Nanobody variants against a DjlA N-terminal domain protein

The starting design is a 118-residue nanobody, modelled against a largely helical surface of a co-chaperone DjlA N-terminal domain-containing protein from Tenacibaculum. All structures and binding effects described here are computed predictions, not measurements.

Target sequence: MKSVSFTKDFYRAISNLFYSFSMIDKTMSVQEKKEIVWAVKQEWATNEYGFDSEELIYETMRSLIKEKQNADQAFEKFKVFFIANKELFSKDVKQELLEACHKICNADHGKNKSELILLTKLHKLIKTSNLNN

Starting nanobody: EVQLVESGGGLVQPGGSLTLSCAASGFTFRLQIDAWYRQAPGKKRELVAAINNAGRTGYMDSVKGRFTISRDNAKNSVYLQMNSLRAEDTAVYYCARFPTGLDVEFSWGQGTLVTVSS

Computed backbone of the complex, before any changes:
């Protein structure tokens, strides 16, 4: 069985996910930014596919911020990609994404309730996936 | 395993109120999200409201200001207070519980029907 190769579109999709959680309240806090950078450096930064995935994630997020992309629409872009590309989302990848989003939600004490709605949606999306190899 | 049983549905006039209850049996988890969903005839099941262990709440825009989710940890129960009900709130209401671990399963219960009609 061959190992999975991640594409630029994969990293753009997870950038949309991180953007949605950090910008649902219309501003990204310093603590949320730190959690995103930490998660990226720990789990998502690589050069092994012929591009700098860490920089691609940051570049994508900066573009979304500049465009004032709607956070719910960014979540929908991730969801569409997730459903169409379930083979890229192993149990470990799913767990790492959940953990990162929980940390983003917990990063700013007193964040409003919109992030809890997104986290609930992410849990349901991931739970209904049957790709567990 | 966690089992969830919804109750409190019924027929109510527009502008009226109802309180839904969700009784959970089995273990509570230190970190979990409890949520209410609803499904109108011919529609997909949609999220309505969510609450976590710390009592923080979240609402979809369609119900903000009219619905209140709450929990009673001693009774292992979750509630949805629905005020200013409208015809479009007519649906079967379901509760769900999402623990943080991916190995925990739940299935939808039968739900409780809310009908808003003159």
């Amino acid at each position: 069985m061959k190992s999975v190769s991640f594409t630029k579109d994969f990293y753009r999709a997870i950038s949309n996910l991180f953007y949605s959680f950090s910008m649902i309240d219309k501003t990204m806090s310093v603590q949320e930014k730190k959690e995103i950078v930490w998660a990226v450096k720990q789990e998502w930064a690589t050069n092994e596919y012929g591009f700098d995935s860490e920089e691609l994630i940051y570049e994508t997020m900066r573009s979304l911020i500049k465009e004032k992309q709607n956070a719910d629409q960014a979540f929908e872009k991730f969801k569409v990609f997730f459903i169409a590309n379930k083979e890229l989302f192993s149990k470990d990848v799913k767990q790492e994404l959940l953990e990162a989003c929980h940390k983003i939600c917990n990063a700013d004490h007193g964040k409003n309730k919109s992030e809890l709605i997104l986290l609930t949606k992410l849990h349901k999306l991931i739970k209904t996936s049957n790709l567990n190899n | 395993e966690v089992q969830l049983v919804e109750s409190g549905g019924g027929l109510v006039q527009p502008g009226g109120s109802l309180t839904l209850s969700c009784a959970a049996s089995g273990f509570t988890f230190r970190l979990q999200i409890d949520a209410w969903y609803r499904q109108a005839p011919g529609k997909k099941r949609e999220l309505v409201a969510a609450i976590n262990n710390a009592g923080r709440t979240g609402y979809m825009d369609s119900v903000k200001g009219r619905f209140t989710i709450s929990r009673d940890n001693a009774k292992n129960s979750v509630y949805l207070q629905m005020n200013s009900l409208r015809a479009e709130d007519t649906a079967v209401y379901y509760c769900a519980r999402f623990p943080t671990g991916l190995d925990v399963e739940f299935s939808w219960g039968q739900g409780t029907l809310v009908t808003v009609s003159s």

Numbering is sequential along each chain and follows no antibody scheme. The binder's I33 in CDR1, A50 and N52 in CDR2, and framework L47 and M60 cover a patch formed by target L116, I117, L119 and T120. In CDR3, L102 lies against the target helix running from K91 to L98, D103 forms a salt bridge with K91, and F98, V104 and F106 meet target K127. Each round mutates the template, meaning the best design so far.

Q: What does F106Q, in the binder's CDR3, do?

A: The predicted effect is neutral, and the template stays. Glutamine rests against target K127 as phenylalanine does, which suggests that this position has no particular need for an aromatic ring.

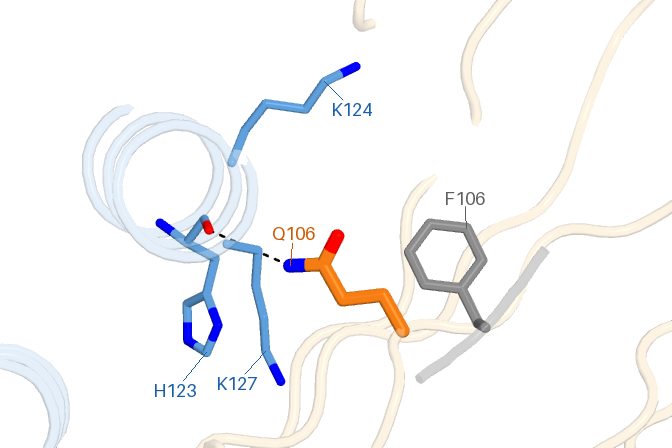
F106Q near target H123, K124 and K127, with the old binder laid onto the new pose, the old side chain gray, the new one orange and target residues blue. Throughout, dashed lines are the polar contacts of just the one model drawn; the text follows the consensus of the predictions, so the two can differ.

Q: What happens when Y59H in CDR2 comes with E105D and F106E in CDR3?

A: The variant scores above the template and replaces it. Binder position 59 still grazes target I117 but no longer K113, while positions 105 and 106 leave K127 and have no steady partner. Elsewhere, binder L31 gains contact with target E99 and H102. Extra negative charge may suit this lysine-rich surface, but the round cannot assign credit to any one mutation.

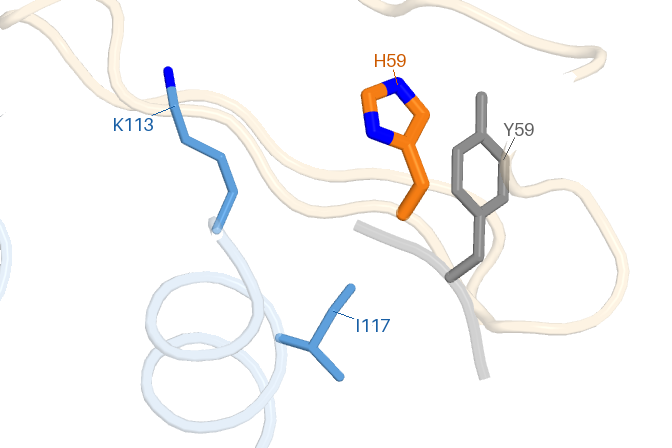
Y59H beside target K113 and I117.

Q: How do R56W and T57W in CDR2 fare together with L102Y in CDR3?

A: Their predicted effect is negative, so none is kept. Binder R56 hydrogen-bonds to the backbone of target C105 and D108 and forms a salt bridge with E115; tryptophan trades these for packing against H109 and G110. Binder position 57 remains marginal. Y102 gains a backbone hydrogen bond to target Q95 but loses leucine's contacts with K91, K94, I126 and K127. Either set of losses could contribute.

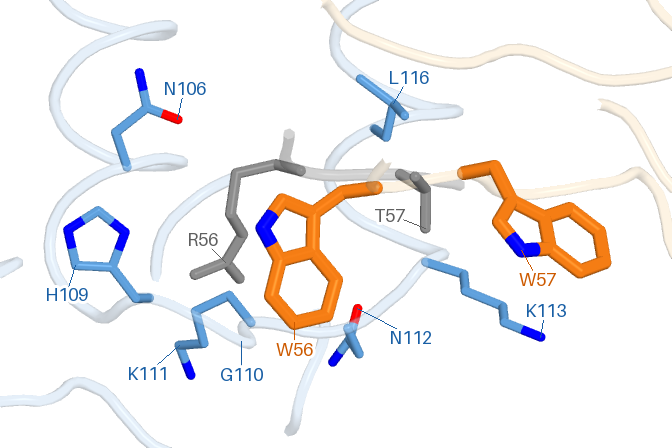
R56W and T57W with target H109, G110, K113 and L116.

Q: What about I33H in CDR1?

A: It scores about level with the template, and isoleucine stays. Isoleucine touches target H102 and L119, whereas histidine meets L116, L119 and H123 and hydrogen-bonds to T120. The new bond may only repay the cost of taking a polar ring out of water.

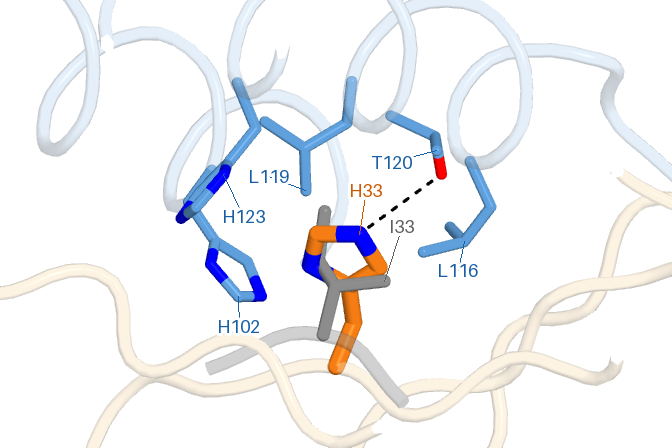
I33H among target H102, L116, L119, T120 and H123.

Q: What follows from N52Y and G58Y in CDR2, plus V104Q in CDR3?

A: The variant scores far below the template and is dropped. In the template, N52 hydrogen-bonds to target N106 and rests on L116, G58 skims K113, L116 and I117, and the V104 backbone bonds to K127. The variant cannot be placed reliably, so its contacts are unknown. Crowding by the tyrosines is plausible, though no mutation is isolated.

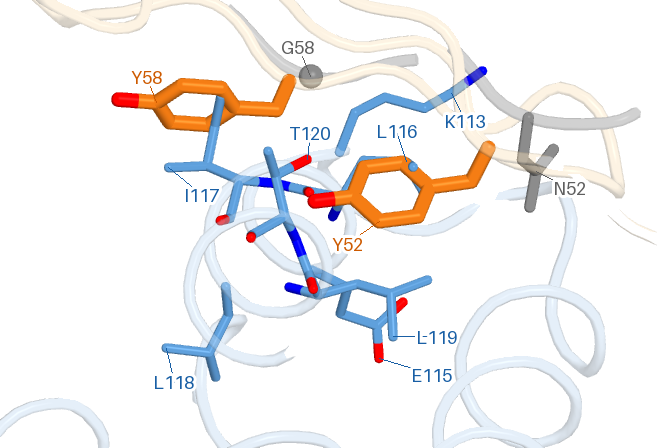
N52Y and G58Y laid onto the earlier design's pose, near target K113, L116 and I117.

Q: How does E106N in CDR3 compare?

A: It scores below the template, which keeps E106. Glutamate has no steady contact, while asparagine touches and hydrogen-bonds to target K127; meanwhile binder L102 loses target I126. Glutamate's charge may be useful at a distance, since electrostatic attraction needs no direct contact. An added hydrogen bond does not guarantee a better design.

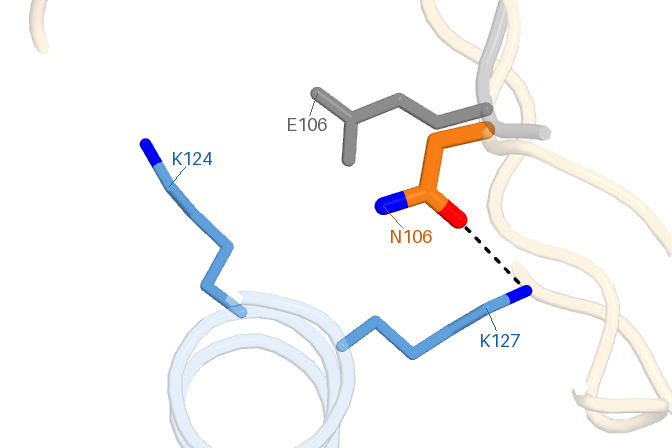
E106N beside target K124 and K127.

Q: What does R56K do in CDR2?

A: The prediction hardly moves, and arginine is retained. Lysine lacks the salt bridge to target E115 but still lies against L116, and it bonds to the backbone of D108 and G110 instead of C105 and D108. Either long, positive side chain seems able to serve the carbonyls where this helix turns into a loop.

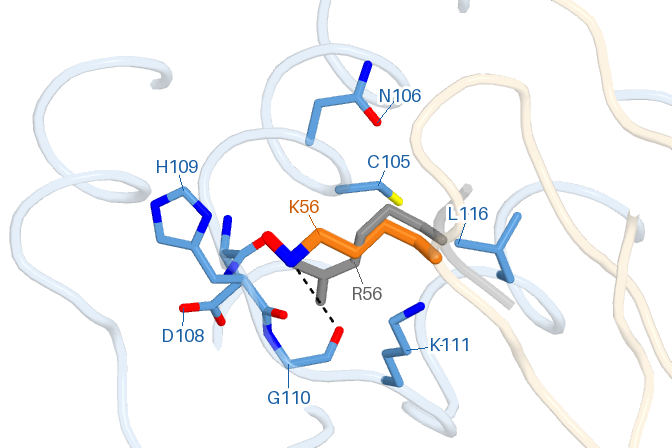
R56K with target C105, D108, G110 and L116.

Q: And T100A in CDR3?

A: The predicted effect is positive, and A100 joins the template. Threonine touches target L98 and E99 and hydrogen-bonds to H102. Alanine rests against H102, and its backbone bonds to Q95. Binder L31 also reaches target K103, and binder T57 bonds to target N112. The smaller side chain may let the loop settle more comfortably against the helix.

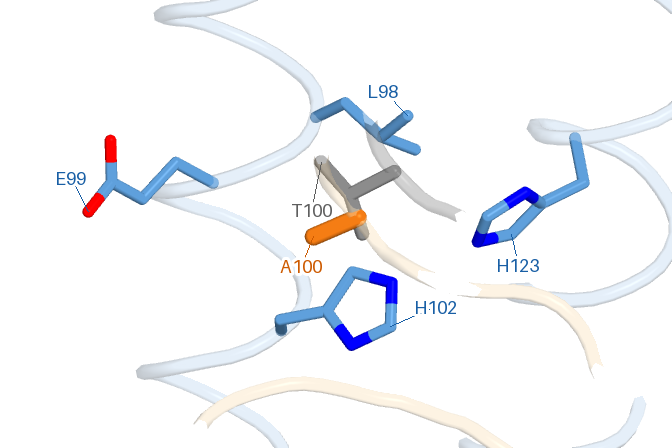
T100A among target L98, E99, H102 and H123.

Q: What is the effect of L31Q in CDR1?

A: It is predicted to be strongly negative, so leucine stays. Leucine lies along target E99, H102 and K103, whereas glutamine only brushes H102, K103 and N106. Even polar residues offer ring faces and carbon stems, and these probably suit a hydrophobic partner.

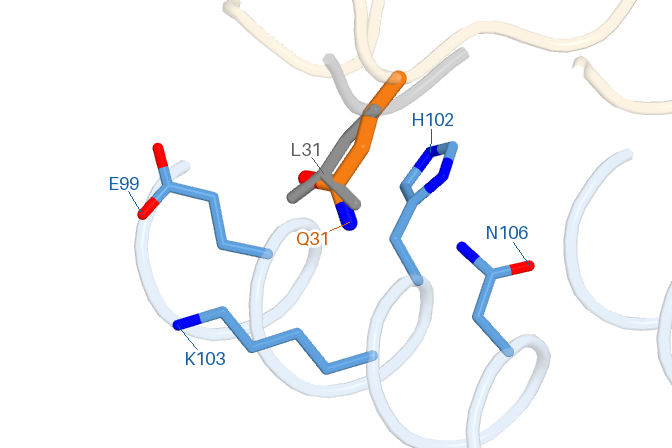
L31Q near target E99, H102, K103 and N106.

Q: How does D103L in CDR3 fare?

A: It scores below the template and is set aside. Aspartate's salt bridge to target K91 gives way to a glancing contact. Binder L102 gains target L98, but that apparently does not make up for the missing charge pair.

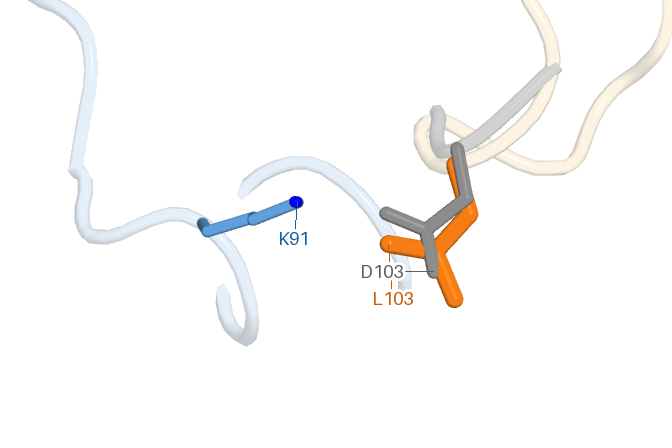
D103L beside target K91.

Q: What if L31D in CDR1 is combined with L102W and D103G in CDR3?

A: The predicted effect is large and negative, leaving the template unchanged. No dependable model of the complex emerges. The mutations replace the leucine against target E99, H102 and K103, the leucine against K91, K94, Q95 and I126, and the acid paired with K91. Earlier single mutations make binder positions 31 and 103 suspects, but the share due to W102 is unknown.

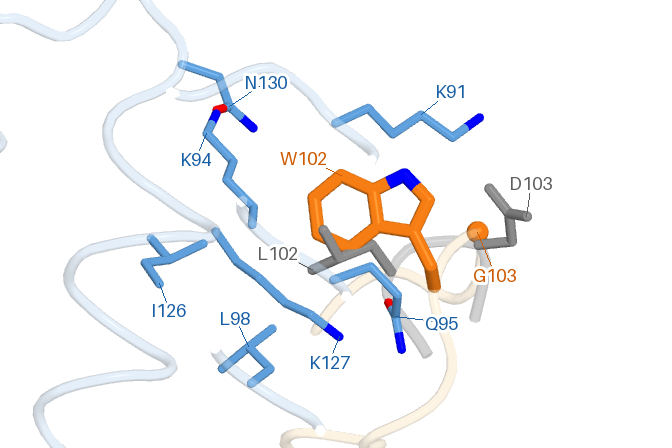
L102W and D103G with target K91, K94, Q95, L98 and I126.

Q: Where do T57Q and H59Y in CDR2, with A100Q in CDR3, leave the design?

A: It scores far below the template, and none is carried forward. Q57 loses threonine's hydrogen bond to target N112, while Y59 grazes I117 as histidine does. Q100 keeps target H102 but loses the backbone bond to Q95, and binder L31 comes away from H102 and K103. This fits a preference for a small residue at binder position 100 without isolating it.

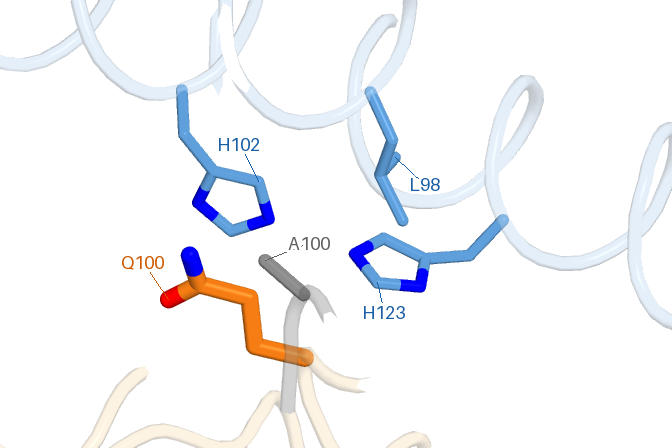
A100Q among target L98, H102 and H123.

Q: What comes of R56E in CDR2?

A: The predicted effect is negative, and R56 remains. In this template arginine bonds to the backbone of target C105 and D108 and leans on D108 and H109. Glutamate only skims that region. Its carboxylate cannot donate hydrogen bonds to carbonyls, which may explain why lysine can stand in here and glutamate cannot.

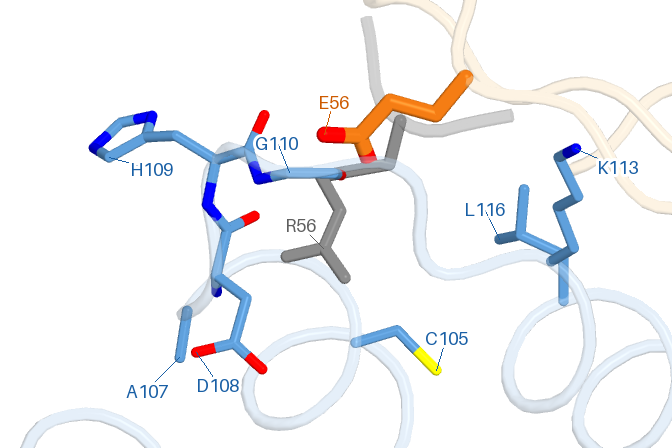
R56E near target C105, D108, H109 and G110.

Q: How about N52Q, also in CDR2?

A: This variant scores far below the template and is discarded. Glutamine keeps the hydrogen bond to target N106 and the contact with L116, and adds C105, so local contacts do not explain the drop. Farther off, binder L31, T57 and L102 lose target K103, N112 and I126, respectively. The extra methylene may shift the whole binder.

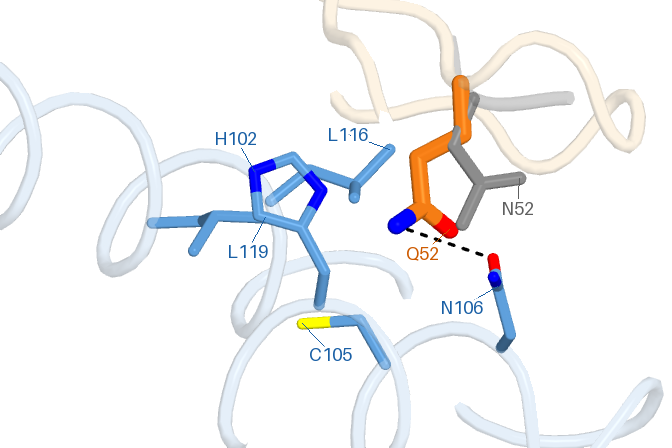
N52Q with target C105, N106 and L116.

Q: What does L31K do in CDR1?

A: Its predicted effect is strongly negative, and the template stands. Lysine gives up leucine's contacts with target E99, H102 and K103 and finds no lasting partner, not even the acidic E99. Binder A100 also loses its backbone bond to target Q95. As with glutamine, the likely cost is lost hydrophobic packing.

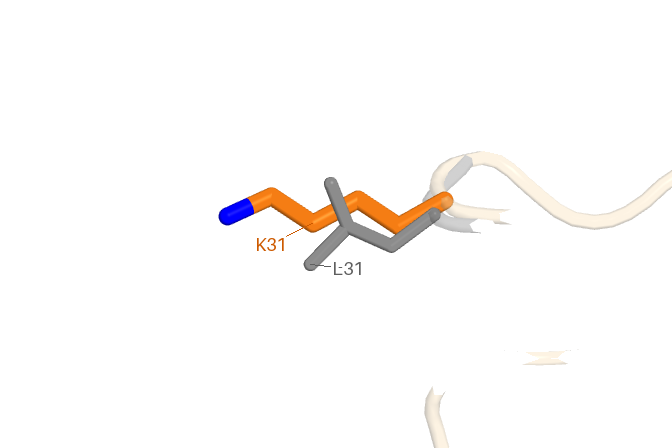
L31K, with the old binder laid onto the new pose.

Q: What does I33H in CDR1 do on the present template?

A: Here it scores far below the template, so isoleucine stays. Histidine keeps target L119 and hydrogen-bonds to T120 but loses H102, and binder T57 loses its bond to target N112. The local exchange resembles the earlier, neutral one and does not explain the size of the drop. The templates differ only by T100A, which suggests that binder positions 33 and 100, both touching target H102, depend on each other.

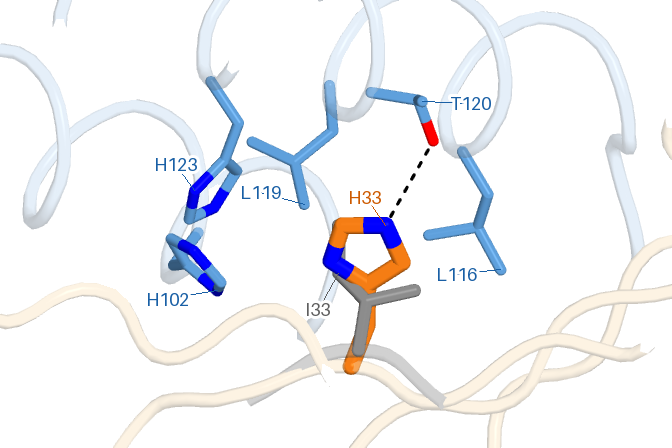
I33H with target H102, L119 and T120.

Q: What happens with G101N in CDR3?

A: It scores above the template and takes its place. Glycine lightly touches target Q95 and K127, and asparagine only grazes Q95. Binder L102 gains target L98, while binder V104 loses its backbone bond to K127. The contacts offer no clear explanation, since the L98 contact also appears in lower-scoring variants. Replacing a flexible glycine may steady the loop.

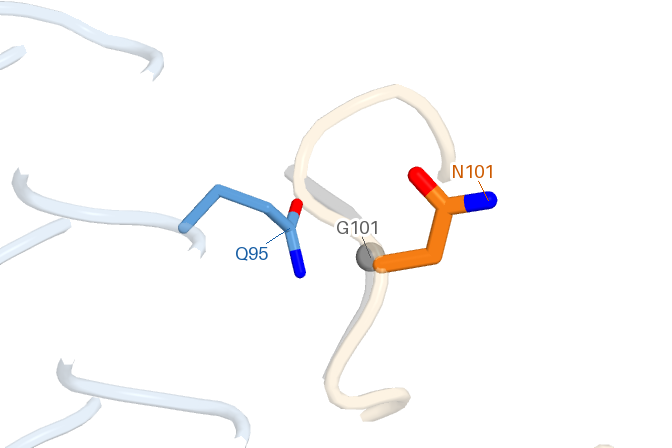
G101N beside target Q95.

The best design overall carries Y59H, T100A, G101N, E105D and F106E. It scores far above the start, and its interface is predicted with confidence.

Final nanobody: EVQLVESGGGLVQPGGSLTLSCAASGFTFRLQIDAWYRQAPGKKRELVAAINNAGRTGHMDSVKGRFTISRDNAKNSVYLQMNSLRAEDTAVYYCARFPANLDVDESWGQGTLVTVSS

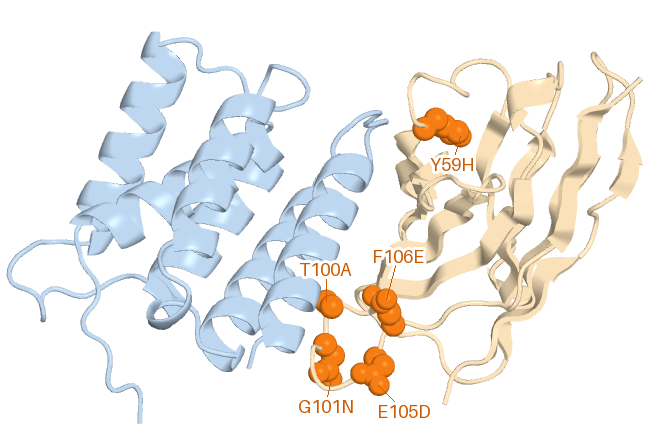
The final complex, with the target pale blue, the binder pale orange and side chains that differ from the start as orange spheres.

Against this target, the predictions favor aliphatic side chains on the helices: binder L31 on target H102 and K103, I33 on H102, L119 and T120, and probably L102, never mutated alone, among K91, K94, Q95, L98 and I126. The binder's L47, M60 and F98 add packing but are untested. Around these, the predictions favor asparagine at 52 facing target N106, aspartate at 103 facing K91, and a positive hydrogen-bond donor at 56, although the final model shows R56 simply resting on target H109 and N112. In CDR3 they also prefer alanine at 100, asparagine over glycine at 101, and glutamate over asparagine at 106.

The predictions argue against polar or charged residues at binder position 31, histidine at 33 alongside A100, a longer side chain at 52, an acid at 56 and loss of the acid at 103. Large aromatics at 52, 56, 57, 58 and 102 also appear unfavorable, though only as parts of combined mutations.